Edits to an antibody Fv against a DUF2694 protein

The starting design is an antibody Fv whose heavy chain lies across the strands of a DUF2694 domain-containing protein from Actinomycetes, while its light chain reaches the helices. All structures and binding effects here are computed, not measured.

Target: MSEAPSTDYDTVVFEVASRDESIVVAVGRSGNSLGVELQAAAMQLSDAELANRIIKLNTLAHLRSQLALRQEWEAQHVTVSSALPTKDQVASYEALIDF

Starting design: VH: QITLKESGPTLVKPTQTLTLTCSFSGFSVGSKRISIGWIRQPPGKALEWLALIYLLFDGVHTTSLKTRLTISKDTSKNQVVLTMTNMDPVDTATYYCARLLGGRLRPFLGLDIWGQGTTVTVSS VL: ELVLTQPPSVSAAPGQKVTISCSGSSSNVDLDDVSWYQQLPGTAPKLLIYDNNKRASGIPDRFSGSKSGTSATLGITGLQTGDEADYYCGTFYYSLNRTVFGGGTELTVL

Predicted complex (target, then binder):
Amino acid sequence: MSEAPSTDYDTVVFEVASRDESIVVAVGRSGNSLGVELQAAAMQLSDAELANRIIKLNTLAHLRSQLALRQEWEAQHVTVSSALPTKDQVASYEALIDF
Amino acid sequence: QITLKESGPTLVKPTQTLTLTCSFSGFSVGSKRISIGWIRQPPGKALEWLALIYLLFDGVHTTSLKTRLTISKDTSKNQVVLTMTNMDPVDTATYYCARLLGGRLRPFLGLDIWGQGTTVTVSS
Amino acid sequence: ELVLTQPPSVSAAPGQKVTISCSGSSSNVDLDDVSWYQQLPGTAPKLLIYDNNKRASGIPDRFSGSKSGTSATLGITGLQTGDEADYYCGTFYYSLNRTVFGGGTELTVL
Repeated sequence: MSEAPSTDYDTVVFEVASRDESIVVAVGRSGNSLGVELQAAAMQLSDAELANRIIKLNTLAHLRSQLALRQEWEAQHVTVSSALPTKDQVASYEALIDF
Repeated sequence: QITLKESGPTLVKPTQTLTLTCSFSGFSVGSKRISIGWIRQPPGKALEWLALIYLLFDGVHTTSLKTRLTISKDTSKNQVVLTMTNMDPVDTATYYCARLLGGRLRPFLGLDIWGQGTTVTVSS
Repeated sequence: ELVLTQPPSVSAAPGQKVTISCSGSSSNVDLDDVSWYQQLPGTAPKLLIYDNNKRASGIPDRFSGSKSGTSATLGITGLQTGDEADYYCGTFYYSLNRTVFGGGTELTVL
């Protein structure tokens, strides 16, 4: 089995946490999940509320991965797709998270 | 209160592998959201970012020097370990570990706790 | 690649105000998550400002930060001789998932 070269310097991580840090999510450059960590305080939430919070945090992390892609294209002077979020759109979503 | 301290050799010969350890206190690995970075500073020169490891997640880290750097954690010892291969005189610097101040909704807010630094000289 | 440019040195008399600039090399990439560090001679850096304009714990309000587009500014009022240090800006560059540091500015208090 060949060993793939390490590309750790190419790994891009977008980490987002709840206020009490009881829920921490991480996604990669393509918005793929790299992990979800739950601490004791998160386990006190109802299943529905926990799911809602994980979804919102993961959505923010994903939006940030898409914003990073927009910024990469803009740095190369390439016309950016309207499907990629702007910094203001990501900030607007961030403002909706009150946990 | 959280403190950090770097340790490792102060003199390394060219081509050798450098291993530096960041020992921390005031928290346990895996019990808190903590990210640890490594930064170096050649004599009389600017700060240079080297690596970051997210302690809460297994295998989540970034490095700047491609295949030369490896960063890992040792939860039983409350340590982060940085390994740099093929040392060269240009790698002579003071090496710092520092805690990344993680914001509630942000991946990076600044390096708010620094170790005192350890000076490594690469010389024959 | 993003390069942050700072003036090599600045100086002012005790009690005066000084500003230190931090300019990004790319005119079409805004700076984000700007932080500022003070490094006194022979010591490790210390965080002064994070998130563009927020002071770190224990930092007096005569230190301030601001950001506009591709540049950022550290302001220091009421200069003291103890403020003589090197000052570094840093920004988190999402595309590379790492902090880029400026070249540093040596502050001299006359």

Numbering is sequential along each chain. Binder residues are marked heavy or light; all others are the target's. Heavy F57 covers a hydrophobic patch around V24 and A26, heavy R33 forms salt bridges with E15 and E21, and light D30 and light D32 pair with K87. Each design edits the parent, the best so far.

With light D to Y at position 32 and light N to W at position 97, predicted binding goes down. Light W97 adds V13 to the existing V12 contact. Light Y32 hydrogen-bonds to Q71 but gives up the K87 salt bridge, which may outweigh those gains.

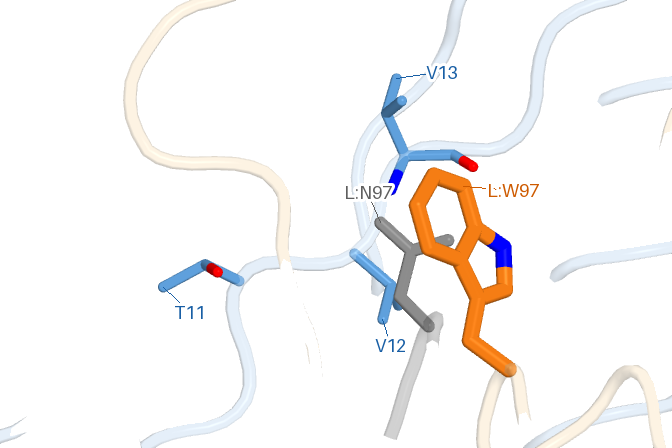
Light N to W at position 97 beside T11, V12 and V13, with the old side chain gray, the new orange and target residues blue. The close-ups each come from a single predicted structure, whose polar contacts are dashed; the discussion ignores those that don't recur across predictions.

The design with heavy R to Y at position 33, light D to W at position 30 and light Y to L at position 93 looks like a worse binder in the prediction. It cannot be placed reliably. The edits remove charged partners of E15, E21 and K87, but their effects cannot be separated.

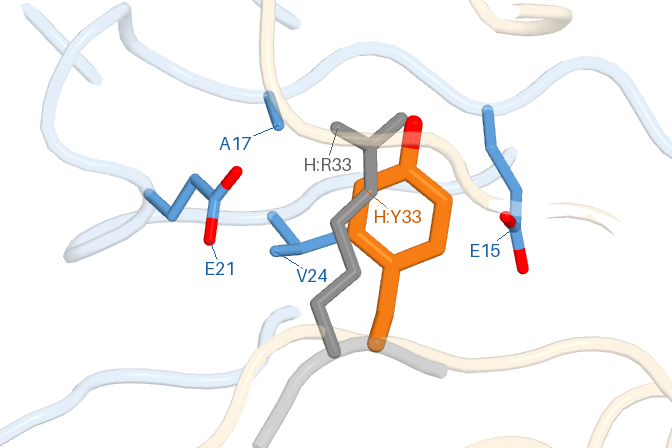
Heavy R to Y at position 33, with E15, A17, E21 and V24.

For heavy H to R at position 61, the prediction is essentially no change. Contact with D8 gives way to a backbone hydrogen bond with T11, which needs no particular side chain.

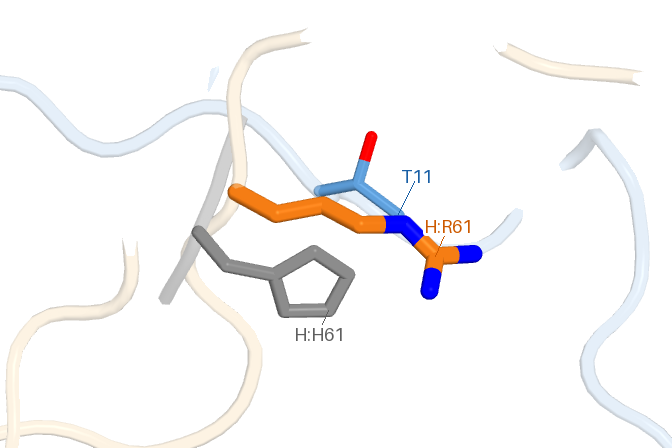
Heavy H to R at position 61 near T11, with the old binder overlaid on the new pose.

Against the parent, heavy R to Y at position 106 is expected to lose on binding. The arginine only grazes E15, R64 and E94, and the new pose is uncertain, so contacts do not explain the loss.

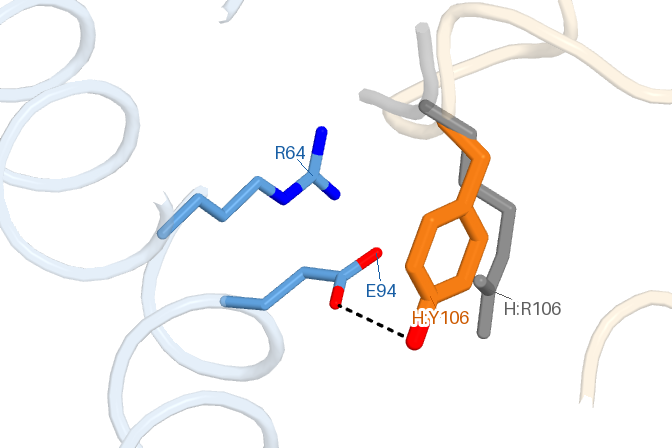
Heavy R to Y at position 106, with R64 and E94.

Together, heavy V to I at position 60, heavy R to F at position 106 and light N to G at position 97 are predicted to weaken binding. Heavy I60 keeps V13 and adds L34, while light G97 nearly loses V12. Replacing heavy R106 with an aromatic residue may again contribute.

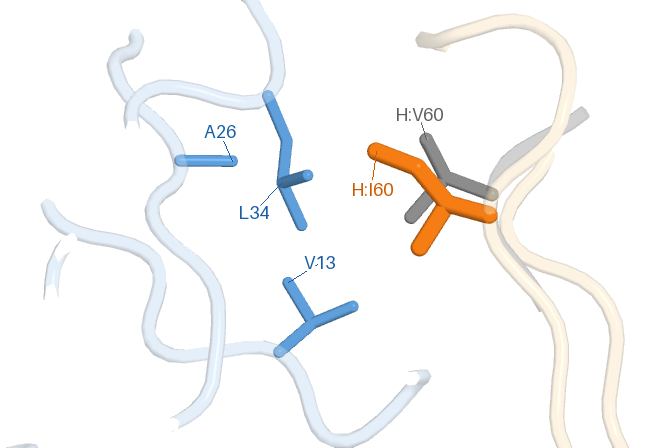
Heavy V to I at position 60, with V13, A26 and L34.

With light N to Q at position 97, computed affinity comes out about even. The longer amide stays against V12 and hydrogen-bonds to the V13 backbone, without evident benefit.

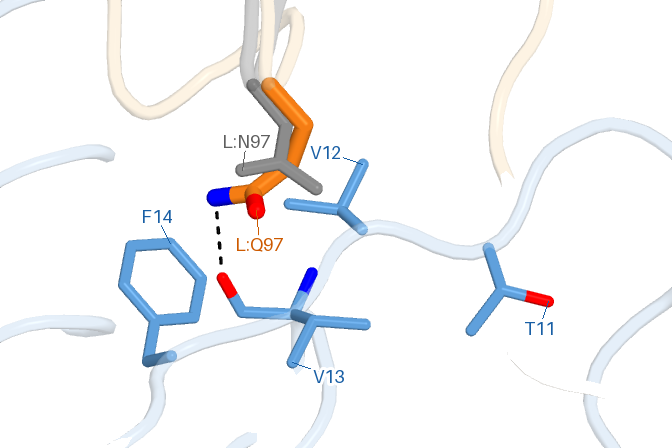
Light N to Q at position 97, with T11 through F14.

With heavy L to R at position 56, heavy H to Y at position 61 and light S to M at position 95, predicted binding stays put. Heavy R56 keeps the V24 contact and adds salt bridges to E15 and E37. Light M95 settles against Q71 and E72, while heavy Y61 loses D8. Gains and losses may cancel.

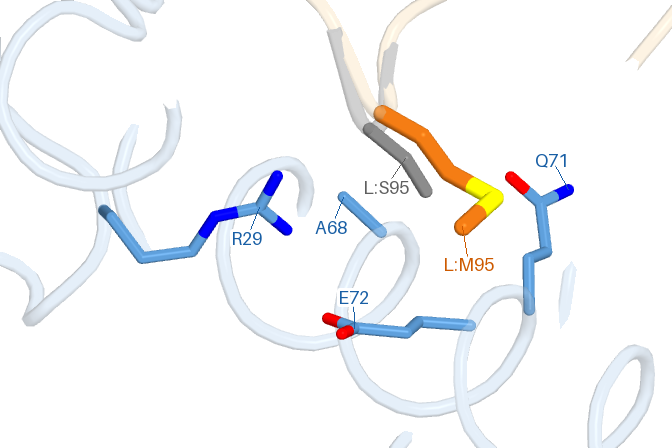
Light S to M at position 95, with R29, A68, Q71 and E72.

Combining heavy V to E at position 60, heavy R to G at position 104 and heavy P to D at position 107 gives a modelled binder neither better nor worse than the parent. The pose shifts, heavy E60 loses V13, and heavy D107 remains peripheral. Heavy G104 sheds hydrogen bonds to A17, I97 and F99, perhaps offset by relief of repulsion from R19.

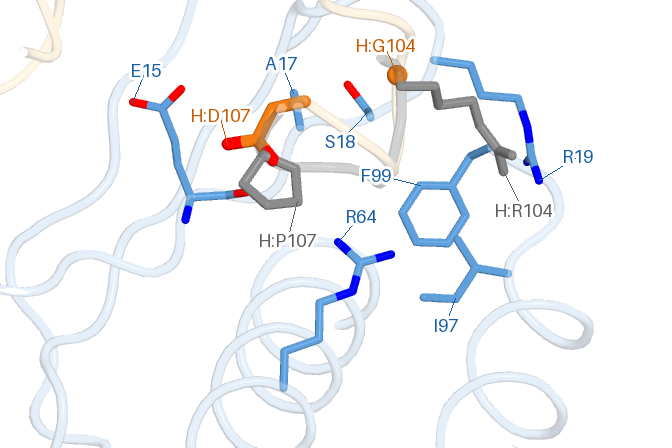
Heavy R to G at position 104 and heavy P to D at position 107, with E15, A17, R19, I97 and F99.

For heavy R to N at position 33, the prediction is worse binding. The short, neutral asparagine still touches V24 but loses A17 and the salt bridges to E15 and E21, apparently with too little in return.

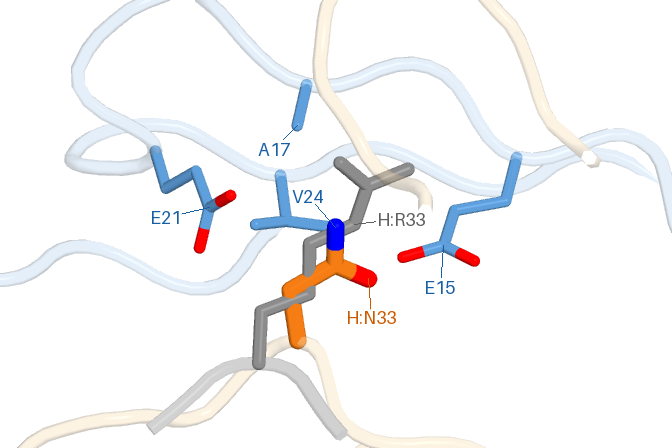
Heavy R to N at position 33, with E15, A17, E21 and V24.

Against the parent, light D to F at position 32, light Y to V at position 94 and light L to G at position 96 are predicted to lose heavily. No dependable pose emerges. Removing the light D32 salt bridge to K87 is again a plausible cost, though the edits also remove a ring lying against F14 and R64 and may loosen the loop.

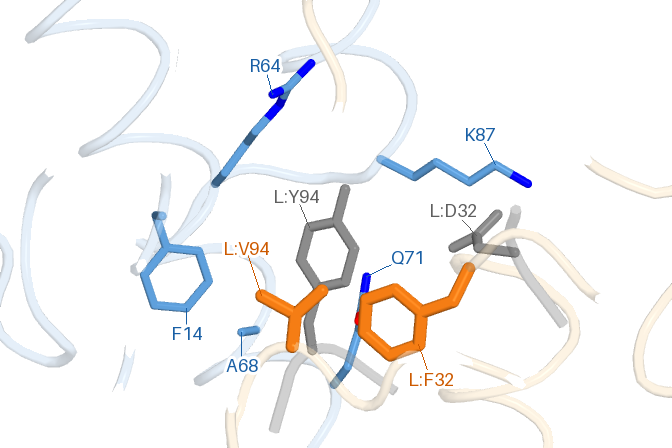
Light Y to V at position 94 and light D to F at position 32, with F14, R64, Q71 and K87.

Heavy S to L at position 31 with heavy L to N at position 56 is predicted to weaken binding. Heavy L31 merely brushes Q39. Heavy N56 keeps E37 but loses V24, suggesting that a short polar side chain covers this patch poorly.

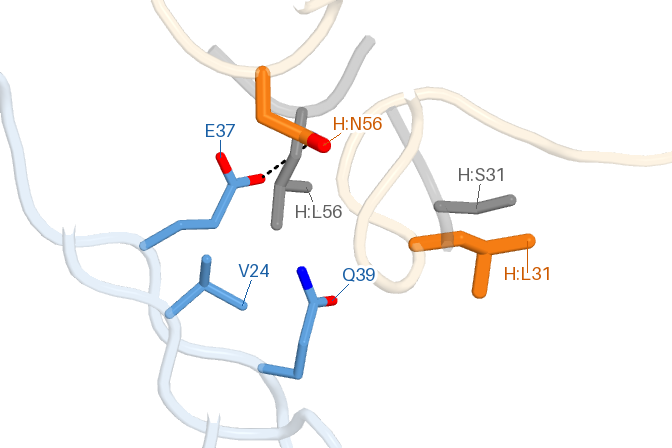
Heavy L to N at position 56 and heavy S to L at position 31, with V24, E37 and Q39.

With heavy G to R at position 102 and heavy R to S at position 104, computed affinity comes out ahead, and this design replaces the start as parent. Where glycine hardly reached the target, heavy R102 forms a salt bridge with E15. Heavy S104 gives up the bonds to I97 and F99 but keeps the backbone bond to A17. Moving positive charge away from R19 and toward E15 probably helps, although neither edit is tested alone.

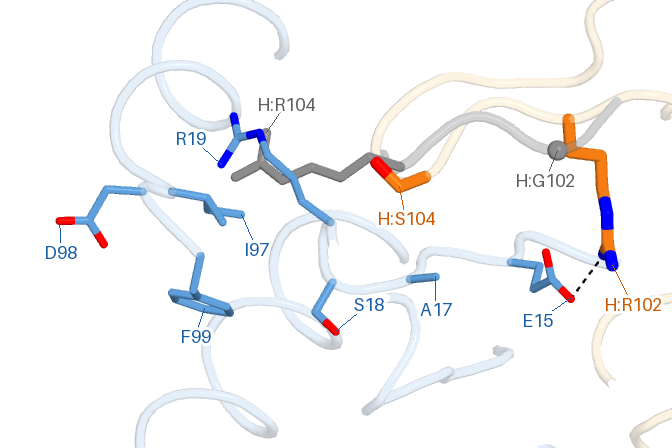
Heavy R to S at position 104 and heavy G to R at position 102, with E15, A17, R19, I97 and F99.

The design with heavy R to Y at position 33 and light Y to F at position 94 looks level with the new parent in predicted binding and is not kept. Heavy Y33 trades salt bridges for hydrogen bonds to Q39 and the E21 backbone, perhaps tolerable with heavy R102 available for E15. Light F94 rests against F14, R64 and L67, whereas this parent's tyrosine makes only glancing contact.

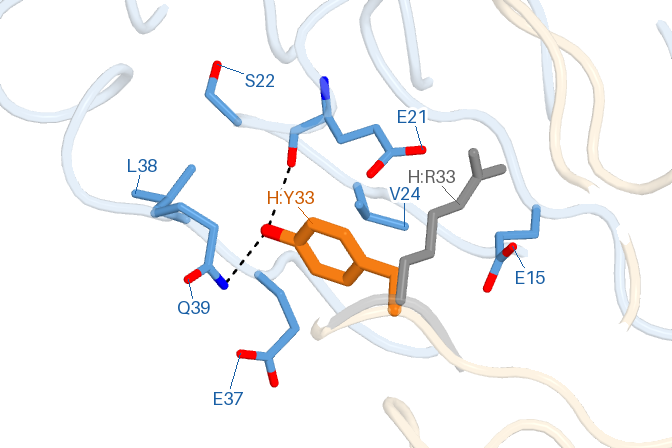
Heavy R to Y at position 33, with E15, E21, V24 and Q39.

For light Y to D at position 94, the prediction is better binding, and the edit is carried forward. Both side chains only skim V12, F14 and A68, so direct contacts do not explain the gain. Light N28 gains hydrogen bonds to H77 and the E74 backbone, suggesting an indirect effect.

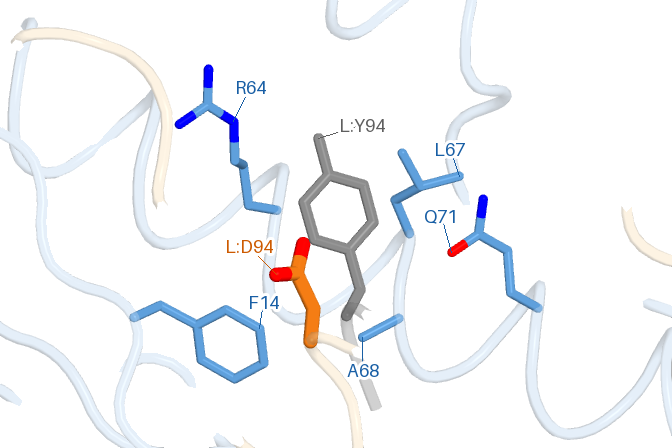
Light Y to D at position 94, with F14, R64, A68 and Q71.

Against that parent, heavy S to P at position 28, heavy V to P at position 60 and heavy L to R at position 105 are expected to win on binding, and all are kept. Heavy P28 makes no lasting contact, while heavy P60 holds V13 and adds T11. Heavy R105 loses L60 but stays against E94 and I97 and hydrogen-bonds to the I97 and F99 backbones, despite the like charge of nearby R19. Heavy K32 also gains a salt bridge with E37. No single edit can be credited.

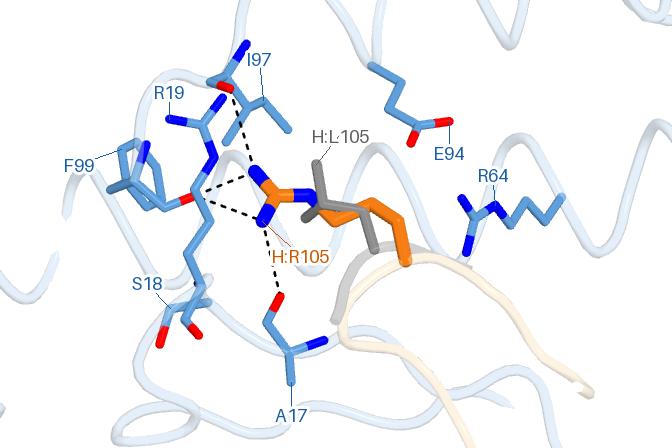
Heavy L to R at position 105, with R19, R64, E94, I97 and F99.

This last design is the best overall, predicted to bind far better than the start, with a confidently modelled interface.

Final design: VH: QITLKESGPTLVKPTQTLTLTCSFSGFPVGSKRISIGWIRQPPGKALEWLALIYLLFDGPHTTSLKTRLTISKDTSKNQVVLTMTNMDPVDTATYYCARLLRGSRRPFLGLDIWGQGTTVTVSS VL: ELVLTQPPSVSAAPGQKVTISCSGSSSNVDLDDVSWYQQLPGTAPKLLIYDNNKRASGIPDRFSGSKSGTSATLGITGLQTGDEADYYCGTFYDSLNRTVFGGGTELTVL

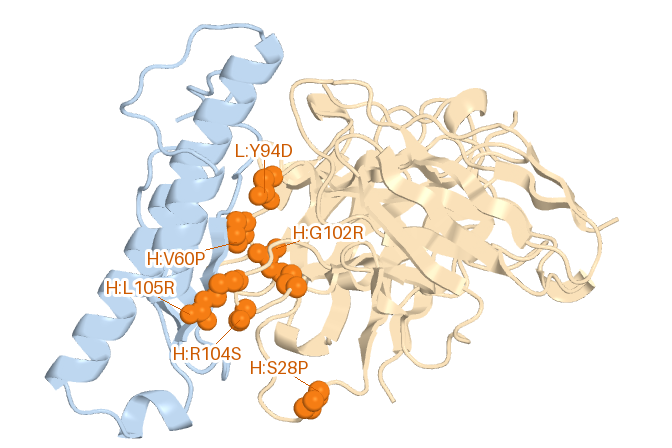
The final complex, with the target pale blue, the binder pale orange and side chains changed from the start as orange spheres.

The predictions favor positive side chains facing the acidic E15, E21 and E37, supplied by heavy K32, heavy R33 and heavy R102. They also favor nonpolar or aromatic cover over V13, V24 and A26, from heavy Y54, heavy L56, heavy F57 and heavy P60. Near R19, the preferred combination is a small heavy S104 that keeps its backbone bond to A17 and a long heavy R105 reaching I97 and F99. On the light chain, aspartate is favored at position 32, opposite K87, and over tyrosine at position 94. Single edits argue against asparagine at heavy 33 and tyrosine at heavy 106. Combined edits argue, less firmly, against aromatics at light 32 and a short polar residue at heavy 56.